Client: What chemical problem does this site on a bacterial ribosomal-protein-alanine N-acetyltransferase pose?

Consultant: It mixes greasy side chains with charged groups and loop backbone, so a binder must cover nonpolar surface without stranding polar atoms. The structures and binding changes discussed here all come from computation, not experiment.

Client: The target sequence is: MNKTGTRTLETSRLILRRFTIEDADDMYNNWASDPEVTEFLTWSPHPNVDFTRQLLKDWISKYEDGAYFNWVIELKENGQAIGNISVVELNEKLEAAEIGYCMSKNYWGQGIMPEALKAVMDYLFDVVNLNRVAACHDANNPKSGRVMDKAGMKLEGTLRATGKNNKGILYDKVWHSMIKSDRC

The starting minibinder is: PLSDEELERRFRAEIREYASQMAGGRRPPSPQTYAAAYEYILSQGPDMSERERAILKRVADEIIEEARR

Folding the sequences together gives this model.
Amino acid sequence: MNKTGTRTLETSRLILRRFTIEDADDMYNNWASDPEVTEFLTWSPHPNVDFTRQLLKDWISKYEDGAYFNWVIELKENGQAIGNISVVELNEKLEAAEIGYCMSKNYWGQGIMPEALKAVMDYLFDVVNLNRVAACHDANNPKSGRVMDKAGMKLEGTLRATGKNNKGILYDKVWHSMIKSDRC
Amino acid sequence: PLSDEELERRFRAEIREYASQMAGGRRPPSPQTYAAAYEYILSQGPDMSERERAILKRVADEIIEEARR
Repeated sequence: MNKTGTRTLETSRLILRRFTIEDADDMYNNWASDPEVTEFLTWSPHPNVDFTRQLLKDWISKYEDGAYFNWVIELKENGQAIGNISVVELNEKLEAAEIGYCMSKNYWGQGIMPEALKAVMDYLFDVVNLNRVAACHDANNPKSGRVMDKAGMKLEGTLRATGKNNKGILYDKVWHSMIKSDRC
Repeated sequence: PLSDEELERRFRAEIREYASQMAGGRRPPSPQTYAAAYEYILSQGPDMSERERAILKRVADEIIEEARR
């Protein structure tokens, strides 16, 4: 695989770019503090913008690593940061990535996340040259599975009691993936 | 007032808790993530005594060094 890192990607509505510290206010206000956004995630809502700012300093420090892939989703229409999409696990031996994402609830249901996911998968397959890209969701959150379906991923199955949410409750992970041969 | 030992236990637990949250619950936190947790704790207690800040700093340095190994 080519360790090309987080490069700016552009779609019709979106700029997918590296975070900067100036994104802290938008991140905190638009998604990271919202318990409805974090309901099915492994992390809890951020308690204040200072927490978000320190987390972003840590994330930004990693961009010199060519195996680090983490985009803020900027909406072209208004210039706001509205979510993020990243590689949460990278298997260098298999050249495979697991993707995680979240976004402001104000922008759900508009095809925005499938648009971002398609662009990230295209980059990971065509530039980074991975063999496999996968994503999973809590079985109780089927909306996330629909995003993966709209992005062209195939349902693989459900692994029982393999996730633990931010309330410490075990849940079943539903997996979707795309492999190189799917793109032919 | 808490003993040095009790403050150390409390600060160690806090640093580990916030760093785990910042890491998203997927991996052990990196040294940089522990440093971010330390900076957050420091920012939330401007009225901390010199003694408390010194203990917090020492505990943070220990955790960061352990993570580098």

How do they meet?

Consultant: The binder's first helix lays Tyr18, Gln21 and Met22 against target Phe51. The following loop reaches target Thr42 and Val88, and the second helix runs along target Asn48, Asp50, Gln54 and Asp58. Each variant is compared with the parent, the best design up to that point.

Client: What does Ser43 to Tyr do in the binder's second helix?

Consultant: It is predicted to destabilize the complex severely. Ser43 only grazes target Asp50, and with tyrosine no reliable binding arrangement emerges. There may be no room for a ring here.

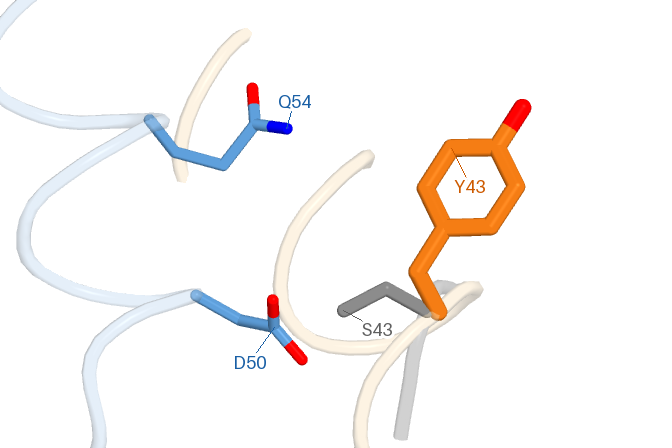
Ser43 to Tyr overlaid on the parent's pose near target Asp50 and Gln54, with the old side chain gray, the new one orange and target residues blue. Here and below, any dashes link polar atoms that lie close in one sampled model; some don't hold up in repeat predictions, and the text doesn't count them.

Client: And Gly25 to Asp, in the loop?

Consultant: This variant is predicted to bind more tightly and becomes the parent. Glycine has no lasting contact, whereas aspartate hydrogen-bonds to target Thr42 and rests against Thr42 and Val88. Binder Gly24 gives up its backbone bond to Thr42. Binder Arg26 trades its salt bridge with target Glu98 for a bond to the target's Val87 backbone and leaves the like-charged target Lys173. A short carboxylate suits a threonine hydroxyl, though the rearrangement may also contribute.

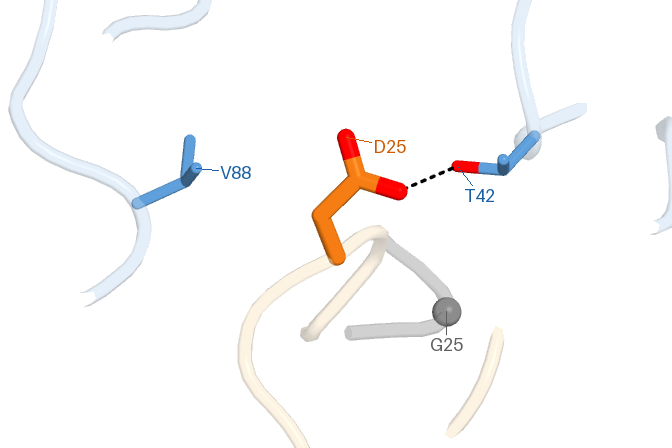
Gly25 to Asp near target Thr42 and Val88, with the old binder overlaid on the new pose.

Client: What about Tyr40 to Phe, in the second helix?

Consultant: Predicted binding is essentially unchanged, so the parent stays. The hydrogen bond to target Asn48 goes, but the ring still lies against target Asn48, Asp50, Phe51 and Gln54. The hydroxyl seems dispensable.

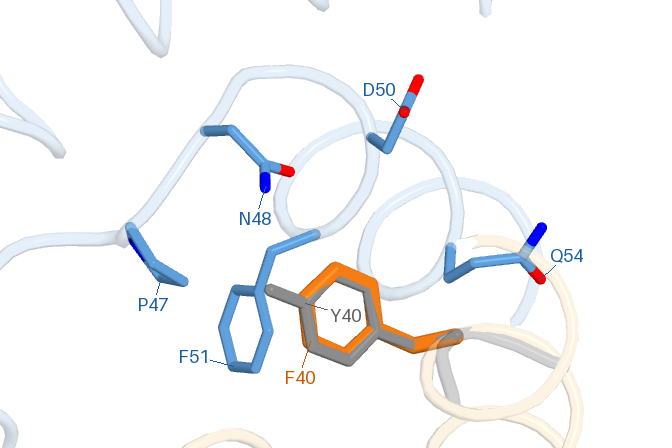
Tyr40 to Phe among target Asn48, Asp50, Phe51 and Gln54.

Client: Suppose Tyr18 to Ile, Arg26 to Tyr and Tyr40 to Thr come together?

Consultant: The combination is predicted to bind far more weakly. It removes both tyrosine rings from target Phe51 and replaces the arginine that bonds to the target's Val87 backbone. No dependable pose results, and the mutations cannot be judged separately.

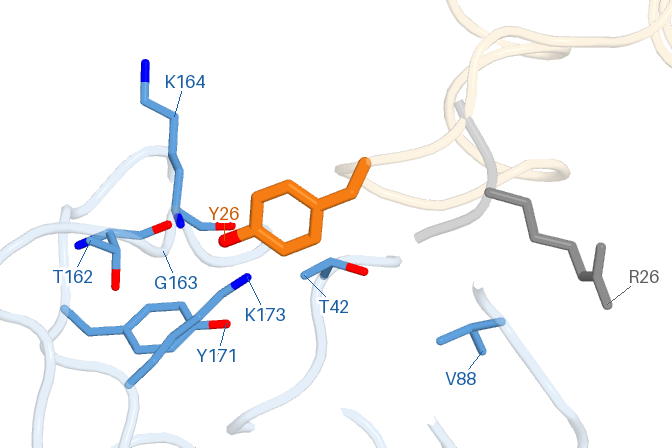
Arg26 to Tyr overlaid on the parent's pose near target Thr42, Val88 and Lys173.

Client: How does Ala13 to Glu fare, in the first helix?

Consultant: The predicted stability of the complex hardly moves, and alanine stays. Neither residue keeps contact with the target, so the added charge has no evident partner there.

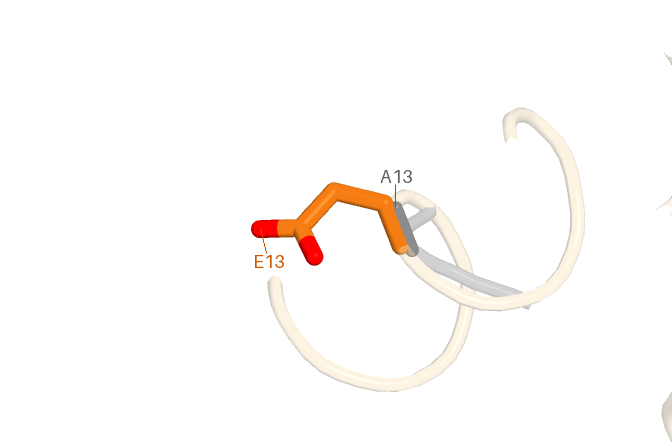
Ala13 to Glu, with no target residue near enough to be drawn.

Client: And Met22 to Pro, in the same helix?

Consultant: Proline is predicted to destabilize the complex greatly. Methionine's flexible, nonpolar chain covers target Phe51 and Leu55, while the variant finds no convincing placement. Proline lacks both that reach and the backbone NH that a helix uses, so packing and helix shape may both suffer.

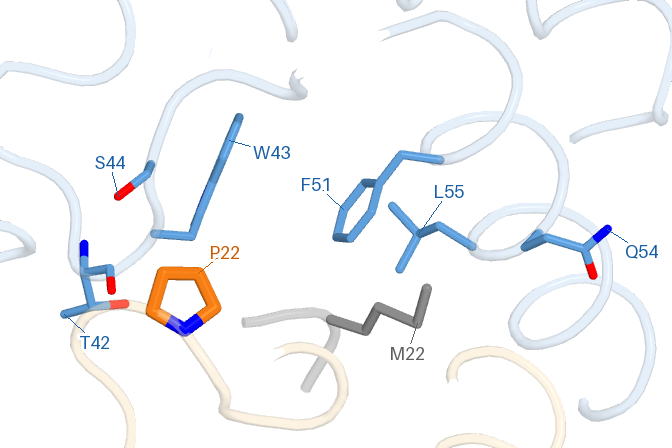
Met22 to Pro overlaid on the parent's pose near target Phe51 and Leu55.

Client: What of Gln21 to Lys, Arg26 to Lys and Tyr40 to Val?

Consultant: Much weaker binding is predicted. In the parent, Gln21 bonds to the target's Ser44 backbone, Arg26 to its Val87 backbone, and Tyr40 leans on its Phe51. The variant's pose is too uncertain to show what survives. Lysine offers different bonding geometry and valine less surface, but no single cause is isolated.

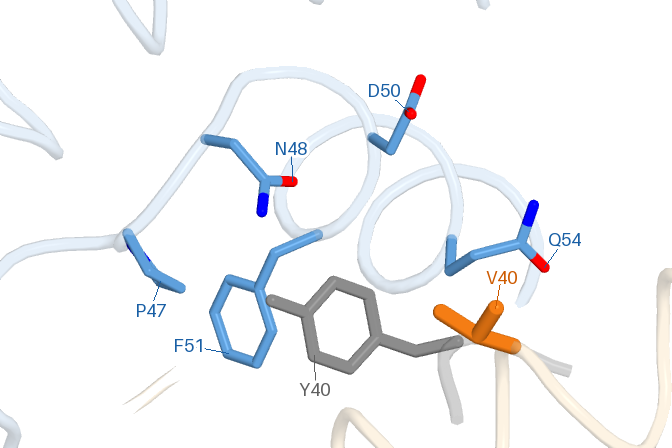
Tyr40 to Val near target Asn48, Asp50, Phe51 and Gln54.

Client: What does Gln21 to Leu do alone?

Consultant: It is predicted to bind more weakly. Leucine touches target Trp43, Ser44 and Phe51, but cannot make glutamine's hydrogen bond to the Ser44 backbone. Binder Ala36 and Glu39 also leave target Gln54, although binder Thr33 gains a backbone bond to target Asp58. Extra nonpolar contact apparently does not repay those losses.

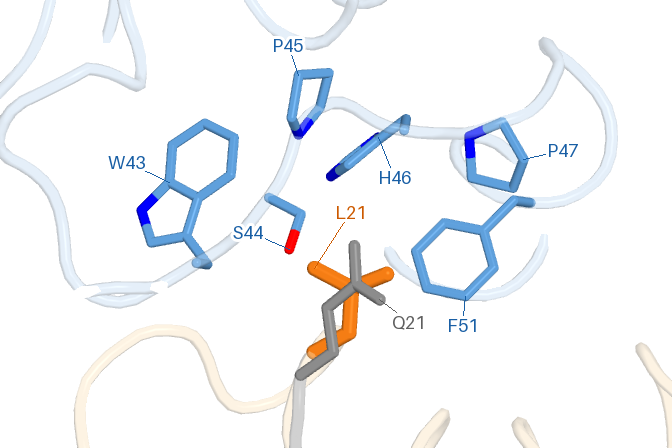
Gln21 to Leu beside target Trp43, Ser44 and Phe51.

Client: And Gln21 to Trp?

Consultant: That is predicted to destabilize the complex sharply. Tryptophan keeps the bond to the target's Ser44 backbone and contacts Ser44, Pro47 and Phe51. However, binder Asp25 loses its bond to target Thr42, and binder Arg26 its bond to target Val87. The bulky ring may displace the neighboring loop, so the Ser44 bond alone seems insufficient.

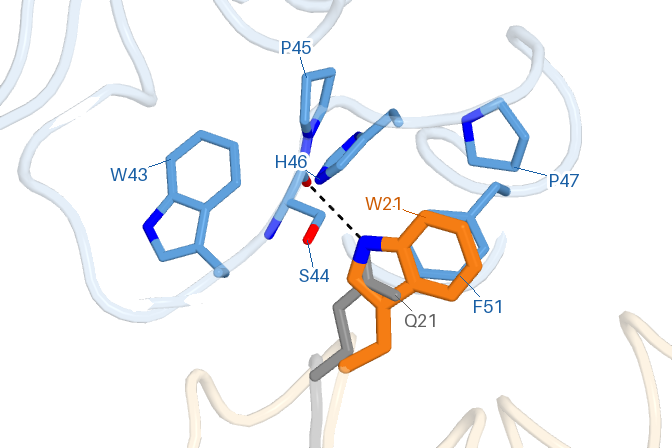
Gln21 to Trp beside target Ser44, Pro47 and Phe51.

Client: How about Gln21 to Leu with Met22 to Glu and Glu39 to Ser?

Consultant: Together they are predicted to bind much more weakly. No trustworthy pose remains. Leucine removes the donor to target Ser44, glutamate puts a charge where methionine meets target Phe51 and Leu55, and serine shortens a side chain touching target Gln54. Leucine alone does less harm, so the other mutations probably add to it, in unknown shares.

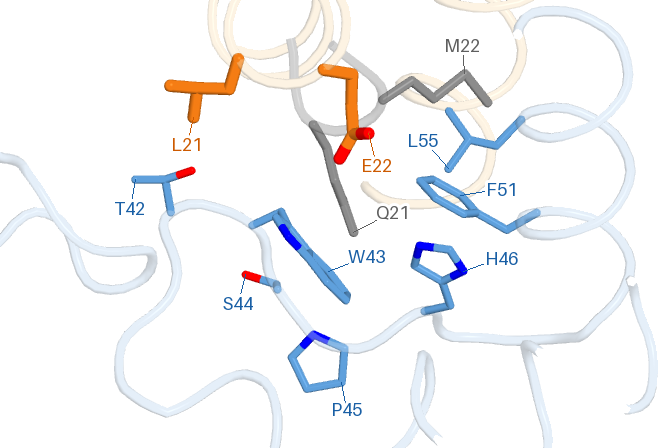
Met22 to Glu and Gln21 to Leu near target Trp43, Ser44, Phe51 and Leu55.

Client: What happens with Asp25 to Glu, Ser30 to Asn and Tyr40 to Phe?

Consultant: This set is predicted to destabilize the complex. Glu25 still touches target Thr42 but loses the hydrogen bond and the contact with target Val88. Asn30, also in the loop, gives up serine's bond to target Lys62, and Phe40 leaves target Asn48. Binder Arg26 swings from target Val87 back toward Glu98 and Lys173. Since Phe40 alone is neutral, the loop mutations are the likelier cause.

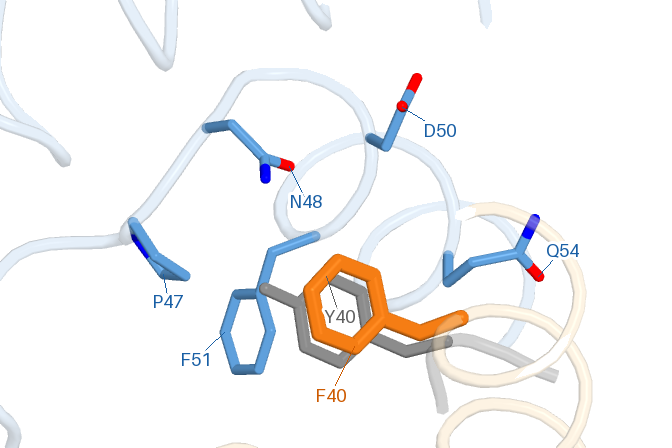
Tyr40 to Phe near target Pro47, Asn48, Phe51 and Gln54.

Client: And Tyr18 to Phe, Gln21 to Asn and Arg27 to Gly?

Consultant: This variant is predicted to bind far more tightly, and all three mutations pass into the new parent. Phe18 keeps a ring against target Phe51. Asn21 retains the bond to the target's Ser44 backbone and the Phe51 contact, while also nestling against Trp43 and Ser44. Position 27 has no persistent target contact in either design, but binder Arg26 loses its bond to target Val87 and meets target Trp59. The shorter amide may fit more snugly, and glycine may ease the loop's turn, though neither can be credited alone.

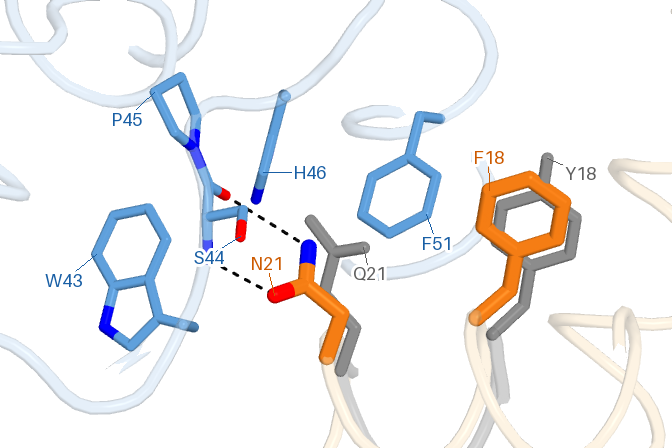
Gln21 to Asn and Tyr18 to Phe near target Trp43, Ser44 and Phe51.

Client: What about Gln32 to Thr, in the second helix?

Consultant: Threonine is predicted to stabilize the complex and is carried forward. Glutamine only brushes target Asp58, whereas threonine hydrogen-bonds to it, and binder Asp25 gains a backbone bond to target Thr42. A hydroxyl held close to the helix plausibly meets the carboxylate more readily than a long, mobile amide.

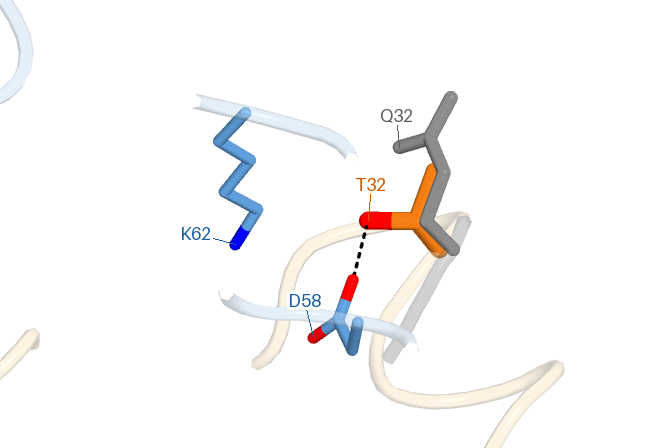
Gln32 to Thr beside target Asp58 and Lys62.

Client: How does Tyr40 to Phe behave in this parent?

Consultant: It makes no appreciable difference to predicted binding, and tyrosine stays. The ring keeps its neighbors and adds target Pro47, while the hydrogen bond to target Asn48 disappears. Again the ring seems to matter more than its hydroxyl.

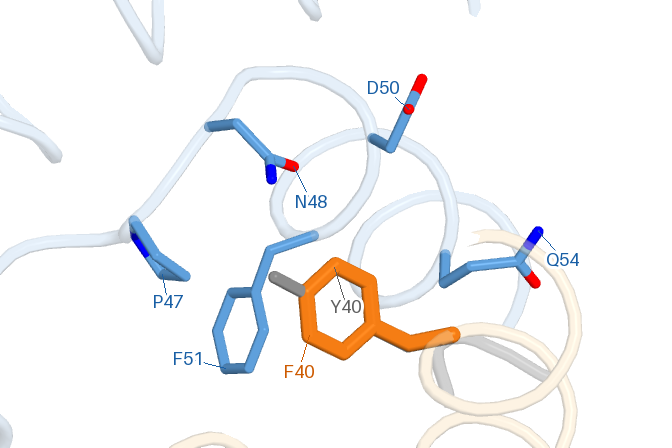
Tyr40 to Phe among target Pro47, Asn48, Asp50, Phe51 and Gln54.

Client: And Asn21 to Tyr?

Consultant: The variant is predicted to bind far more weakly. Tyrosine loses the bond to the target's Ser44 backbone and only skims Trp43 and Phe51. Binder Asp25 also loses its backbone bond to target Thr42, and binder Tyr40 its packing against target Asn48. As with tryptophan, a large ring seems to unsettle surrounding contacts.

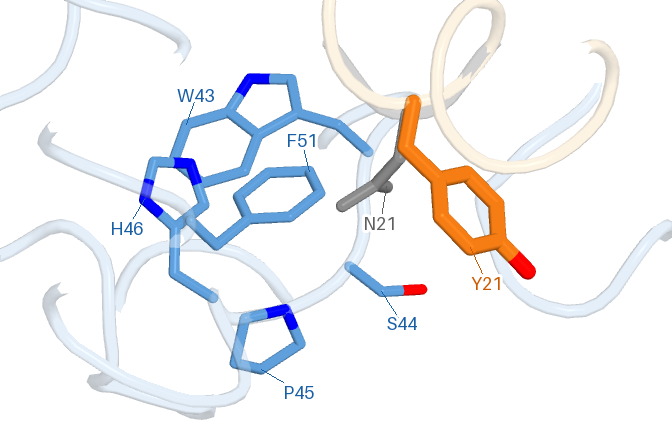
Asn21 to Tyr near target Trp43, Ser44 and Phe51.

Client: What does Ser30 to Asp do?

Consultant: Predicted binding stays about level, so serine remains. In this parent it has only a glancing contact with target Lys62. Aspartate forms a salt bridge with that lysine but also approaches the negative target Asp58, and the attraction and repulsion may cancel.

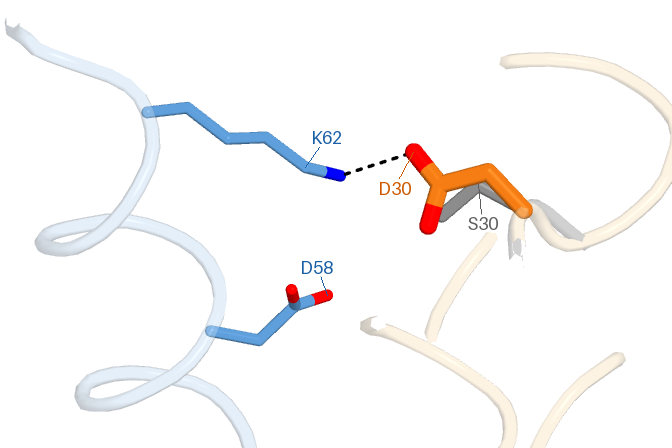
Ser30 to Asp beside target Asp58 and Lys62.

Client: What about Tyr40 to Lys?

Consultant: A large destabilization of the complex is predicted. Tyrosine spans target Asn48, Asp50, Phe51 and Gln54, while the lysine variant has no credible pose. A positive charge might seem suited to Asp50, but a thin, flexible chain probably cannot replace the ring's flat surface.

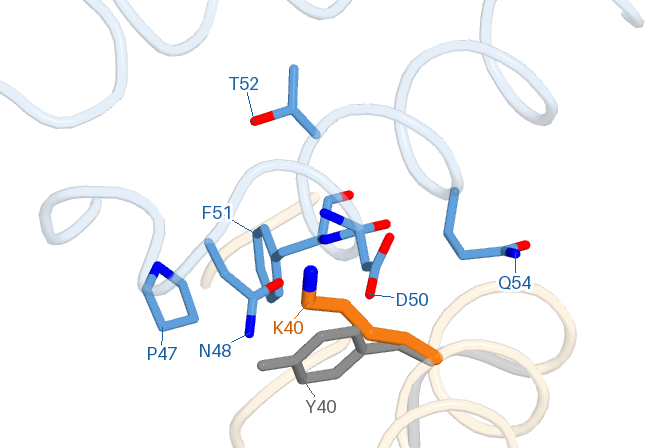
Tyr40 to Lys overlaid on the parent's pose near target Asn48, Asp50, Phe51 and Gln54.

Client: And Tyr40 to Asn?

Consultant: It is predicted to bind much more weakly. Its placement is unresolved as well. An amide can hydrogen-bond, but it is small and polar where tyrosine covers target Phe51. Given that phenylalanine is tolerated, lost aromatic packing is the likely reason.

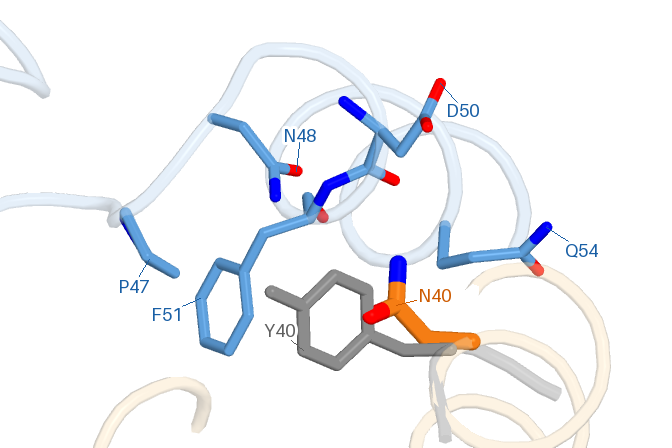
Tyr40 to Asn overlaid on the parent's pose near target Asn48, Asp50, Phe51 and Gln54.

Client: Which design comes out best overall?

Consultant: The one combining Tyr18 to Phe, Gln21 to Asn, Gly25 to Asp, Arg27 to Gly and Gln32 to Thr. It is predicted to bind far more tightly than the starting design, with a confidently modelled interface.

Its sequence is: PLSDEELERRFRAEIREFASNMAGDRGPPSPTTYAAAYEYILSQGPDMSERERAILKRVADEIIEEARR

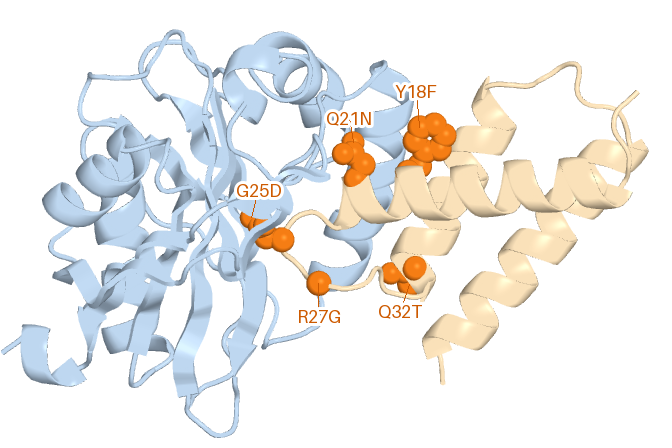
The whole final complex, with the target pale blue, the binder pale orange and side chains that differ from the start as orange spheres.

Client: What does this target want from a binder?

Consultant: The predictions favor nonpolar cover for target Phe51 and Leu55, edged with short hydrogen-bonding groups. On the binder, that cover comes from Phe18, Met22 and a ring at position 40, either tyrosine or phenylalanine. Position 21 does best in these designs as a compact amide bonding to the target's Ser44 backbone. Position 25 favors aspartate against target Thr42 and Val88, and position 32 threonine beside target Asp58.

Binder Arg26 with target Ser86 and Val88, Thr33 with target Asp58, Ala36 and Glu39 with target Gln54, and Gln44 with target Asn48 and Asp50 complete the modelled interface, though none is varied alone.

The predictions argue against leucine or large rings at binder position 21, proline at 22, lysine or asparagine at 40, and tyrosine at 43. Added negative charge brings no predicted gain at 13, away from the target, or at 30, where it meets both charges at once.